Designing a minibinder against a low-complexity protein from Rhodospirillales

The binder covers a surface made mostly of loops on its target, a low-complexity protein from Rhodospirillales. Acidic, basic and small polar side chains fill the middle, with a tryptophan toward each end.

Target sequence, possibly one domain of the protein: MMPIQKLDHILKGHAKWLKGDRDGVRAILDHADLSGADLRERDLRSISLREADLSQADLRGANLTDCNLSGADLRGANLDRAVLQQADISHADLRGAFLEGADLDGADIWRSNLFSAVISPAKLHRVLGCVDPKTH

Starting binder, 87 residues: MNYDQKSKALQASLARFDKKAQAMEDGDEKLKLFEGLLEDLRAQIKEAKKSDDPFDKKFGRKLARKLKIYEKDYNHLKRKVEEEKAE

The predicted pose of the binder on its target:
């Protein structure tokens, strides 16, 4: 796993970017090893995590609005109550992930693997249907 | 190209852009690189809007979200470069 001091430094720059501080730098953590990372309640809006290893990560209550998780490994990750509005989760591996209370409004889950994910059947059906607006 | 192919191509293009931009010093050359990306994204959004296909419309919305993020990156860089010139 990435050293926690390095991750914290990067996320401080990202927080500045979110606020519009000129010294801010949007976090690009593509391919990062964040397995088992504690990211609870973090503000990760618009972060790039393409193909990152987030297996077993604790993302409870994290704000991942507009984030890029394309191809990420989220096996067994805890995303309970995470905000994933408009997130790109396409091709992500969500096997065994916990998604109870997660907000997936507008998220792109195209070709993601949801086998054994913990999510209500009604929410799963809506999220799969929201990707294909076949009526219009 | 279908939605899956278009989406994968977009991600590959953005990944290549991010890697190139991260290797560059902040300055006018980097600003020009961003301007090219933004122009390309805007052109693709315009093309997506011409289609009545729901998947092309979905791809257009994905492009618009990426445009918003990279415009913010560009504005941060532009302000930094302009302030360094003003010293």
């Amino acid at each position: 796993m990435m050293p926690i001091q390095k991750l914290d430094h990067i996320l401080k720059g990202h927080a500045k970017w979110l606020k519009g501080d000129r010294d801010g730098v949007r976090a690009i953590l593509d391919h990062a090893d964040l397995s088992g990372a504690d990211l609870r309640e973090r503000d990760l809006r618009s972060i790039s995590l393409r193909e990152a290893d987030l297996s077993q990560a604790d993302l409870r209550g994290a704000n991942l609005t507009d984030c890029n998780l394309s191809g990420a490994d989220l096996r067994g990750a805890n995303l309970d109550r995470a905000v994933l509005q408009q997130a790109d989760i396409s091709h992500a591996d969500l096997r065994g992930a916990f998604l109870e209370g997660a907000d997936l409004d507008g998220a792109d889950i195209w070709r993601s693997n949801l086998f054994s994910a913990v999510i209500s059947p009604a929410k799963l059906h809506r999220v799969l249907g929201c990707v294909d607006p076949k009526t219009h | 190209m279908n939605y899956d192919q278009k989406s994968k191509a977009l991600q590959a293009s953005l990944a290549r852009f991010d890697k190139k931009a991260q290797a560059m010093e902040d300055g006018d050359e980097k600003l020009k690189l961003f301007e090219g990306l933004l122009e390309d994204l805007r052109a693709q959004i315009k093309e997506a809007k011409k289609s009545d296909d729901p998947f092309d419309k979905k791809f257009g919305r994905k492009l618009a979200r990426k445009l918003k993020i990279y415009e913010k990156d560009y504005n941060h860089l532009k302000r930094k470069v302009e302030e360094e010139k003003a010293e």

Binder helices 1 and 3 lie across this surface, from target Trp110 to target Trp17. All structures and outcomes here are computed rather than measured, with each effect resting on a prediction model's score for the interface. Edits always name binder residues, and each variant is compared with the current lead, initially the starting design.

1. Gln22Asp with Arg65Lys is inferior by the score. On helix 1, Gln22 rests against target Ile28, a contact the shorter, charged aspartate loses. On helix 3, Lys65 stays beside target Gln86 but hydrogen-bonds to the target's Gly106 backbone instead. Either edit could be responsible.

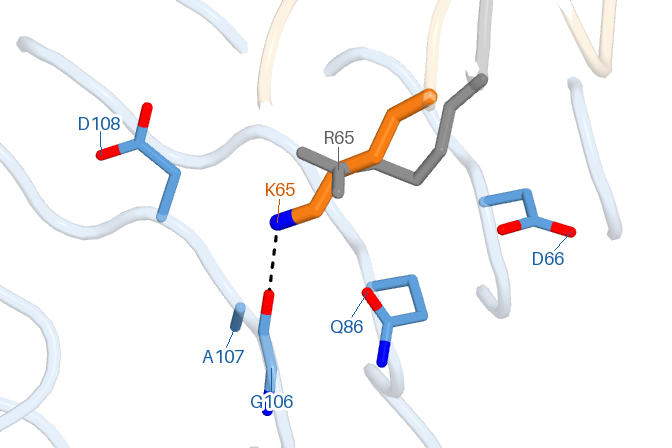
Arg65Lys near target Gln86 and Gly106, with the old side chain gray, the new one orange and target residues blue. Throughout, dashed lines are the polar contacts of just the one model drawn; the discussion ignores those that don't recur across predictions.

2. Asp4Asn with Arg65Lys is predicted to be deleterious. Asp4, early in helix 1, hydrogen-bonds to target His91 and Trp110; asparagine, a weaker acceptor, keeps only the His91 bond. Lys65 bonds to both target Gln86 and Gly106 here. It appears in both variants so far, but never alone, so its share is uncertain.

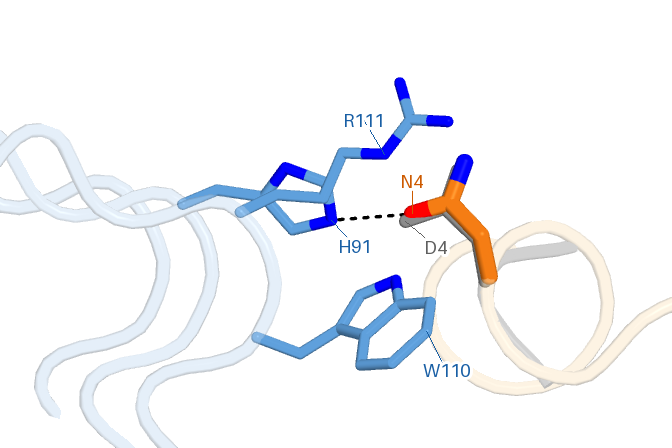
Asp4Asn with target His91, Trp110 and Arg111.

3. Ile69Val with Lys72Arg is superior by the score and becomes the current lead. On helix 3, the smaller Val69 leaves target Trp17 but still touches target Arg26 and Ser46. Arg72 lies against target Trp17 and Leu18, keeping lysine's bond to the Leu18 backbone but not to that of Trp17. New salt bridges join binder Asp18 to target Arg26 and binder Lys68 to target Asp66, suggesting that the pair seats the helices better.

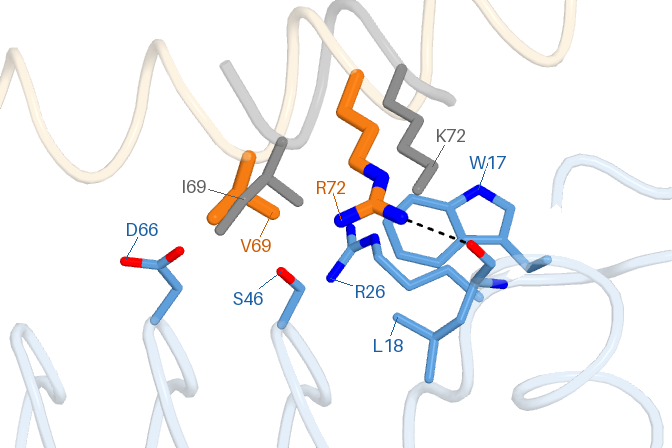
Ile69Val and Lys72Arg with target Trp17, Leu18, Arg26 and Ser46.

4. Phe55Glu with Lys66Tyr is predicted to be neutral, and the current lead stands. Phe55, on helix 3, contacts target Trp110, Asp132 and Lys134, whereas glutamate only grazes Trp110. Tyr66 replaces a salt bridge to target Asp88 with hydrogen bonds to target Asn68 and Asp88. Both positions may be tolerant, or the effects may cancel.

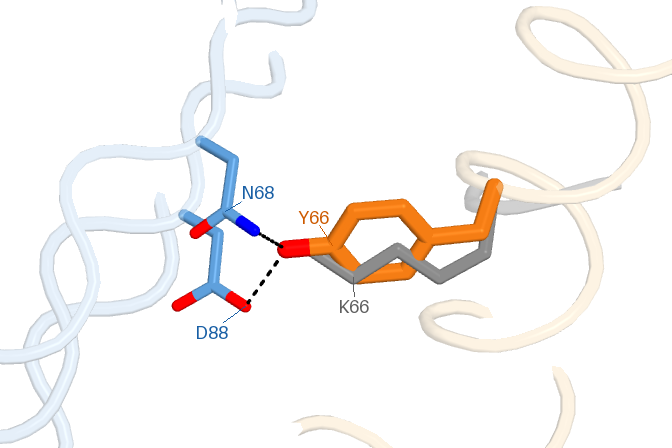
Lys66Tyr with target Asn68 and Asp88.

5. Pro54Thr with Arg72Val is less likely to bind, by the model. Neither residue at binder position 54 holds a target contact. Val72 still touches target Trp17 but loses Leu18, and its side chain cannot donate a hydrogen bond. That is the likelier cause, although replacing proline could also affect helix 3.

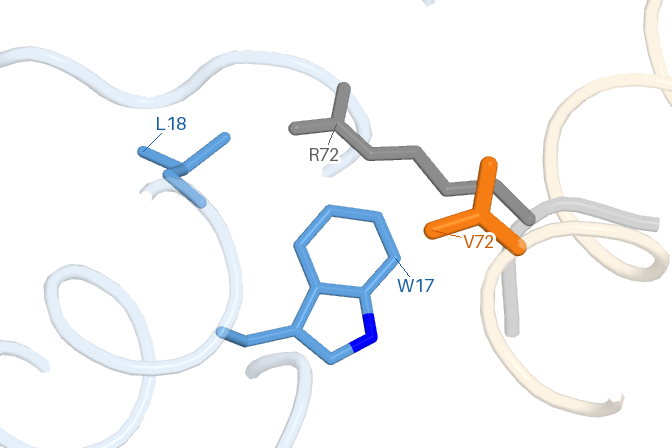
Arg72Val with target Trp17 and Leu18.

6. Leu14Gln with Lys62Leu is far inferior by the score. Binder position 14 only brushes target Arg50, before and after. Lys62, on helix 3, forms salt bridges with target Asp88 and Asp108, and leucine loses both. Leaving these acids beside a hydrocarbon is plausibly costly, though Gln14 might also disturb the binder's fold.

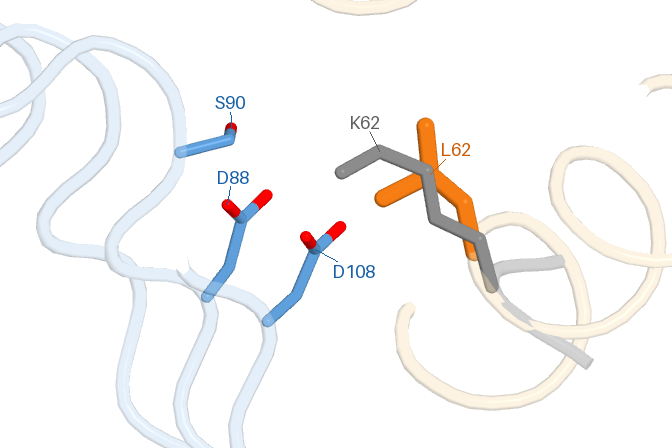
Lys62Leu with target Asp88, Ser90 and Asp108.

7. Leu14Ala with Ala15Pro is predicted to be strongly deleterious. Ala14 has no stable target contact, while Pro15 presses against target Arg50. Proline lacks the amide hydrogen a helix needs, so it may distort helix 1. Consistent with this, binder Gln11 loses its hydrogen bonds to target Asn68 and Asp88. Removing Leu14 may also contribute.

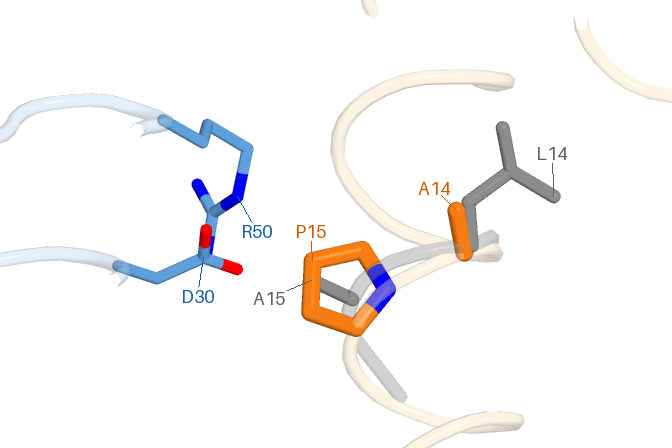
Leu14Ala and Ala15Pro with target Asp30 and Arg50.

8. By the model, Asp4Arg with Glu84Asp is much less likely to bind. Arg4 gains a salt bridge to target Asp108 but abandons the hydrogen bonds to target His91 and Trp110, and binder Tyr3 loses its hold on target Asp108 and Trp110. Late in helix 3, Asp84 drops a salt bridge to target Arg22. The long arginine probably disrupts more than it adds.

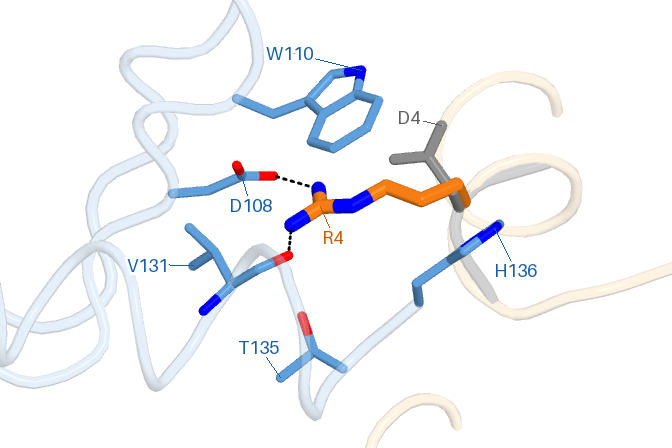
Asp4Arg with target Asp108, Trp110 and Val131, the old binder laid onto the new pose.

9. Tyr3Trp with Arg79Ile scores as far inferior. Trp3 still lies against target Trp110 but lacks the hydroxyl that bonds to target Asp108, and binder Asp4 loses its bond to Trp110. Ile79 gives up only a marginal contact with target Gly20, making the tyrosine the likelier loss.

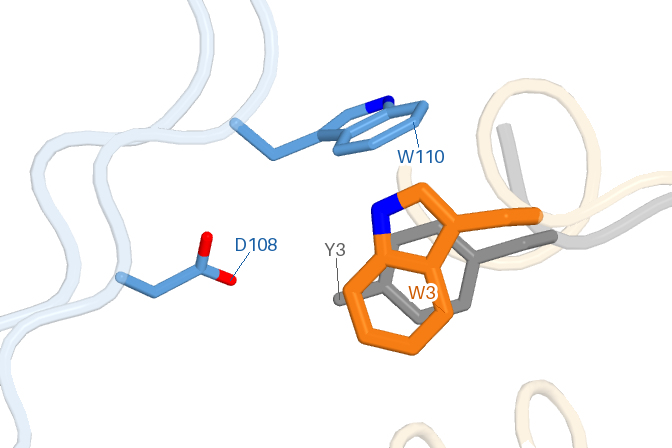
Tyr3Trp with target Asp108 and Trp110.

10. The prediction for Gln11Tyr with Arg65Thr is strongly deleterious. Gln11, on helix 1, hydrogen-bonds to target Asn68 and Asp88 at the center of the site. Tyrosine keeps only the Asp88 bond, and its bulk may explain why binder Asp18 separates from target Arg50. Thr65 touches target Asp66 but loses the bonds to target Gln86 and Gly106.

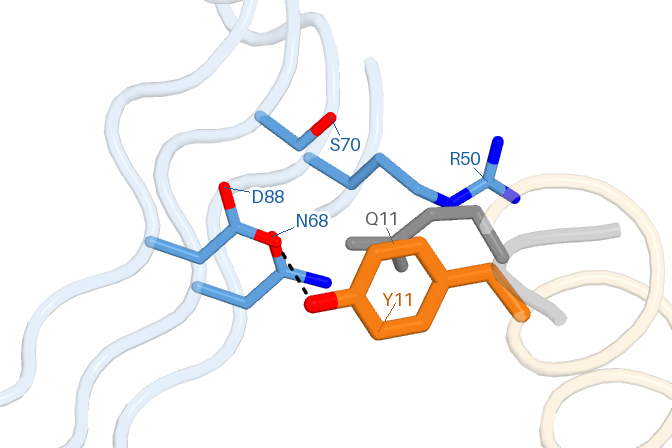
Gln11Tyr with target Arg50, Asn68, Ser70 and Asp88.

11. Phe55Val with Glu84Asp is about level by the score and is not kept. Val55 loses the phenylalanine's contacts, including target Trp110, which again suggests that this ring is dispensable. Asp84 retains the salt bridge to target Arg22 here, and its tolerance points toward Asp4Arg as the problem in variant 8.

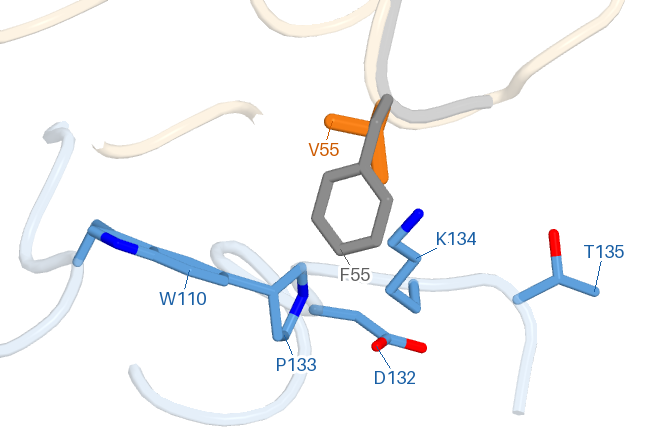
Phe55Val with target Trp110, Asp132 and Lys134.

12. Ala15Val with Asp73Thr is much less likely to bind, by the model. Val15 adds contact with target Arg50. Asp73, on helix 3, accepts a hydrogen bond from target Trp17 and forms a salt bridge with target Arg26; uncharged threonine makes neither. Binder Asp18 also releases Arg26. The missing carboxylate is the likely cause, though valine also suits helices poorly.

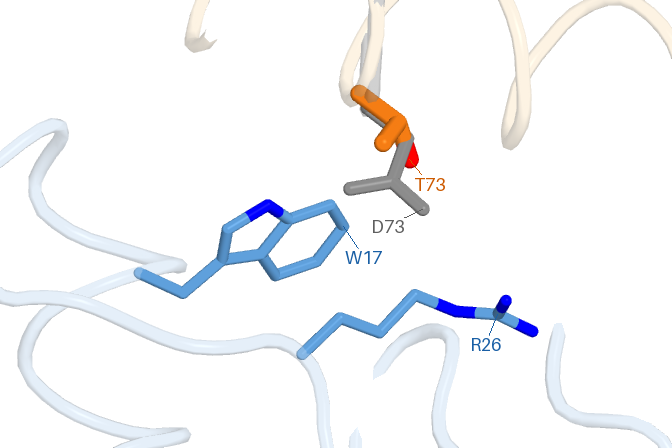
Asp73Thr with target Trp17 and Arg26.

13. Gln11Leu with Phe55Ile is far inferior by the score. Leu11 touches target Ser70 but cannot hydrogen-bond to target Asn68 or Asp88. Ile55 loses contact with the target, but Val55 did so without apparent cost, so the hydrophobic residue in the polar center is the main suspect.

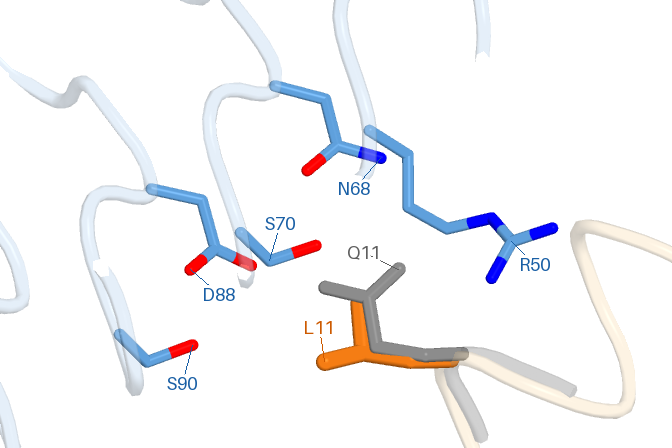
Gln11Leu with target Asn68, Ser70 and Asp88.

14. Asp18Glu with Tyr70Ile is predicted to be strongly deleterious. On helix 1, Asp18 bridges target Arg26 and Arg50 and touches target Ile28, despite the nearby like charge of target Asp30. Glutamate keeps only Arg26, suggesting that length matters as well as charge. Ile70 loses faint contacts with both arginines and may share responsibility.

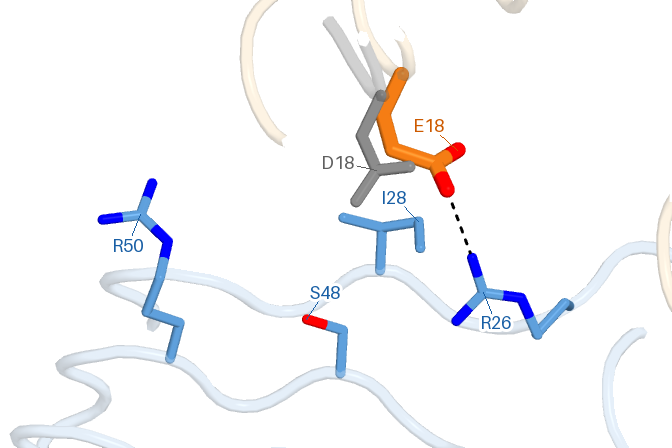
Asp18Glu with target Arg26, Ile28 and Arg50.

15. The model rates Gln11Arg with Phe55Ala as much less likely to bind. Arg11 loses the bonds to target Asn68 and Asp88 and merely skims target Ser70, Ser90 and His91. It is probably too long, and may be repelled by target Arg50. Ala55, like Val55, makes no lasting target contact.

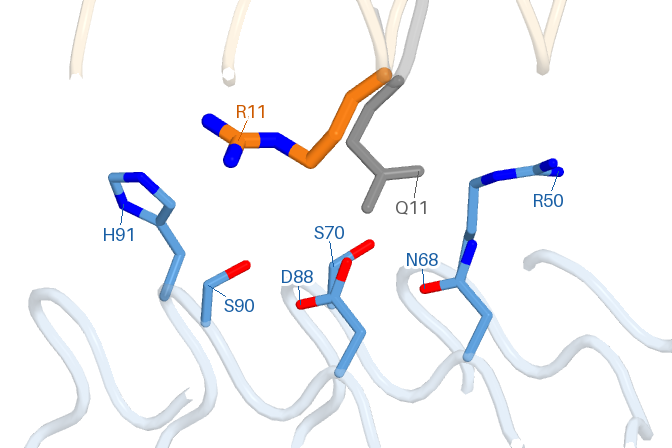
Gln11Arg with target Arg50, Ser70, Asp88 and His91.

16. Gln11Asn with Leu63Ala is predicted to be beneficial and becomes the current lead. Asn11 keeps the hydrogen bonds to target Asn68 and Asp88 and adds one to target Ser70, so the shorter amide appears to fit well. Position 63, on helix 3, has no stable target contact either way, but an indirect contribution remains possible.

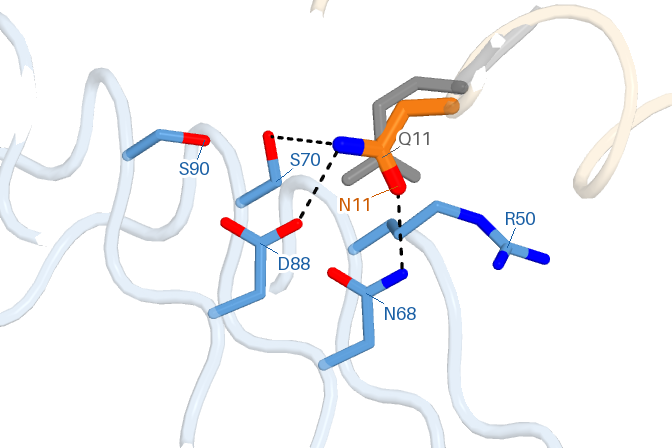
Gln11Asn with target Asn68, Ser70 and Asp88.

17. Ala15Gly with Arg79Met leaves the score about unchanged, so the current lead stays. Gly15 loosens the contact with target Arg50. Met79 exchanges a hydrogen bond to the target's Gly20 backbone for contact with target Arg22. Arginine seems replaceable here, which supports suspecting Tyr3Trp in variant 9.

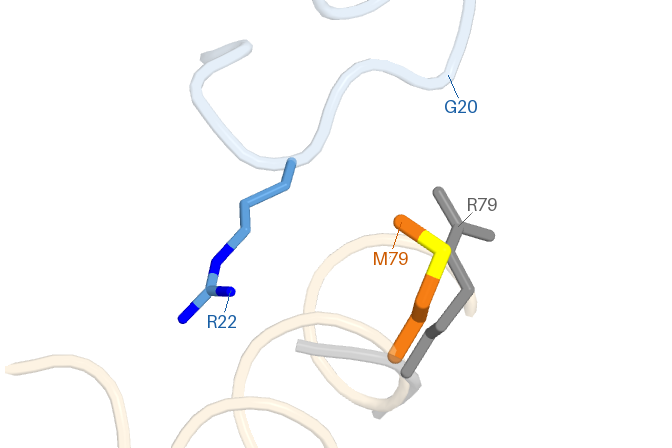
Arg79Met with target Gly20 and Arg22.

18. Lys58Arg with Arg65Tyr is neutral in the prediction and is not kept. On helix 3, Arg58 preserves lysine's salt bridge to target Asp108. Tyr65 rests against target Gln86 without the hydrogen bond, suggesting that this bond is not essential.

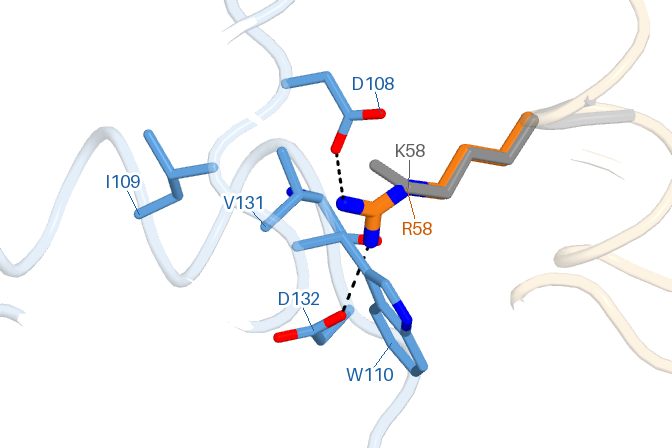
Lys58Arg with target Asp108 and Trp110.

The best design overall is variant 16, carrying Gln11Asn, Leu63Ala, Ile69Val and Lys72Arg. It is far superior to the start by the score, and its interface is predicted with confidence.

Final binder: MNYDQKSKALNASLARFDKKAQAMEDGDEKLKLFEGLLEDLRAQIKEAKKSDDPFDKKFGRKAARKLKVYERDYNHLKRKVEEEKAE

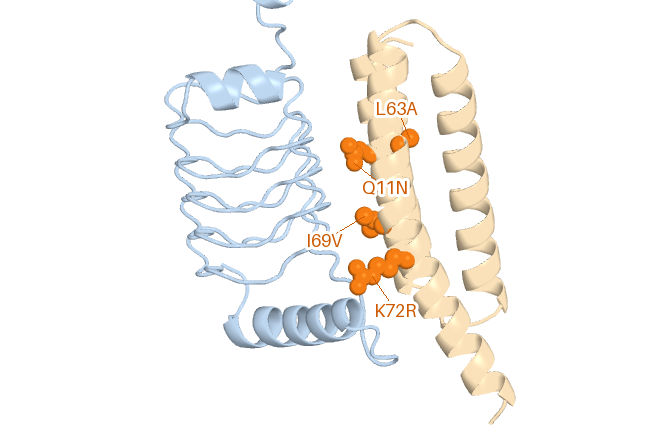
The whole final complex, with the target pale blue, the binder pale orange and side chains that differ from the start as orange spheres.

Because edits come in pairs, preferences at single positions are inferences. On helix 1, the predictions favor Tyr3 and Asp4 against target His91, Asp108 and Trp110; a small amide at 11 for target Asn68, Ser70 and Asp88; and a short acid at 18 between target Arg26 and Arg50. On helix 3, they favor a positive charge at 62 between target Asp88 and Asp108, valine at 69 together with arginine at 72 near target Trp17 and Leu18, and aspartate at 73 for target Trp17 and Arg26.

Binder positions 55, 66, 79 and 84 appear to tolerate some change. The predictions argue against bulky or hydrophobic residues at 11, proline within helix 1, removing the charges at 4, 62 or 73, and lengthening the acid at 18. Above all, they favor polar side chains whose length and charge match their partners on the target.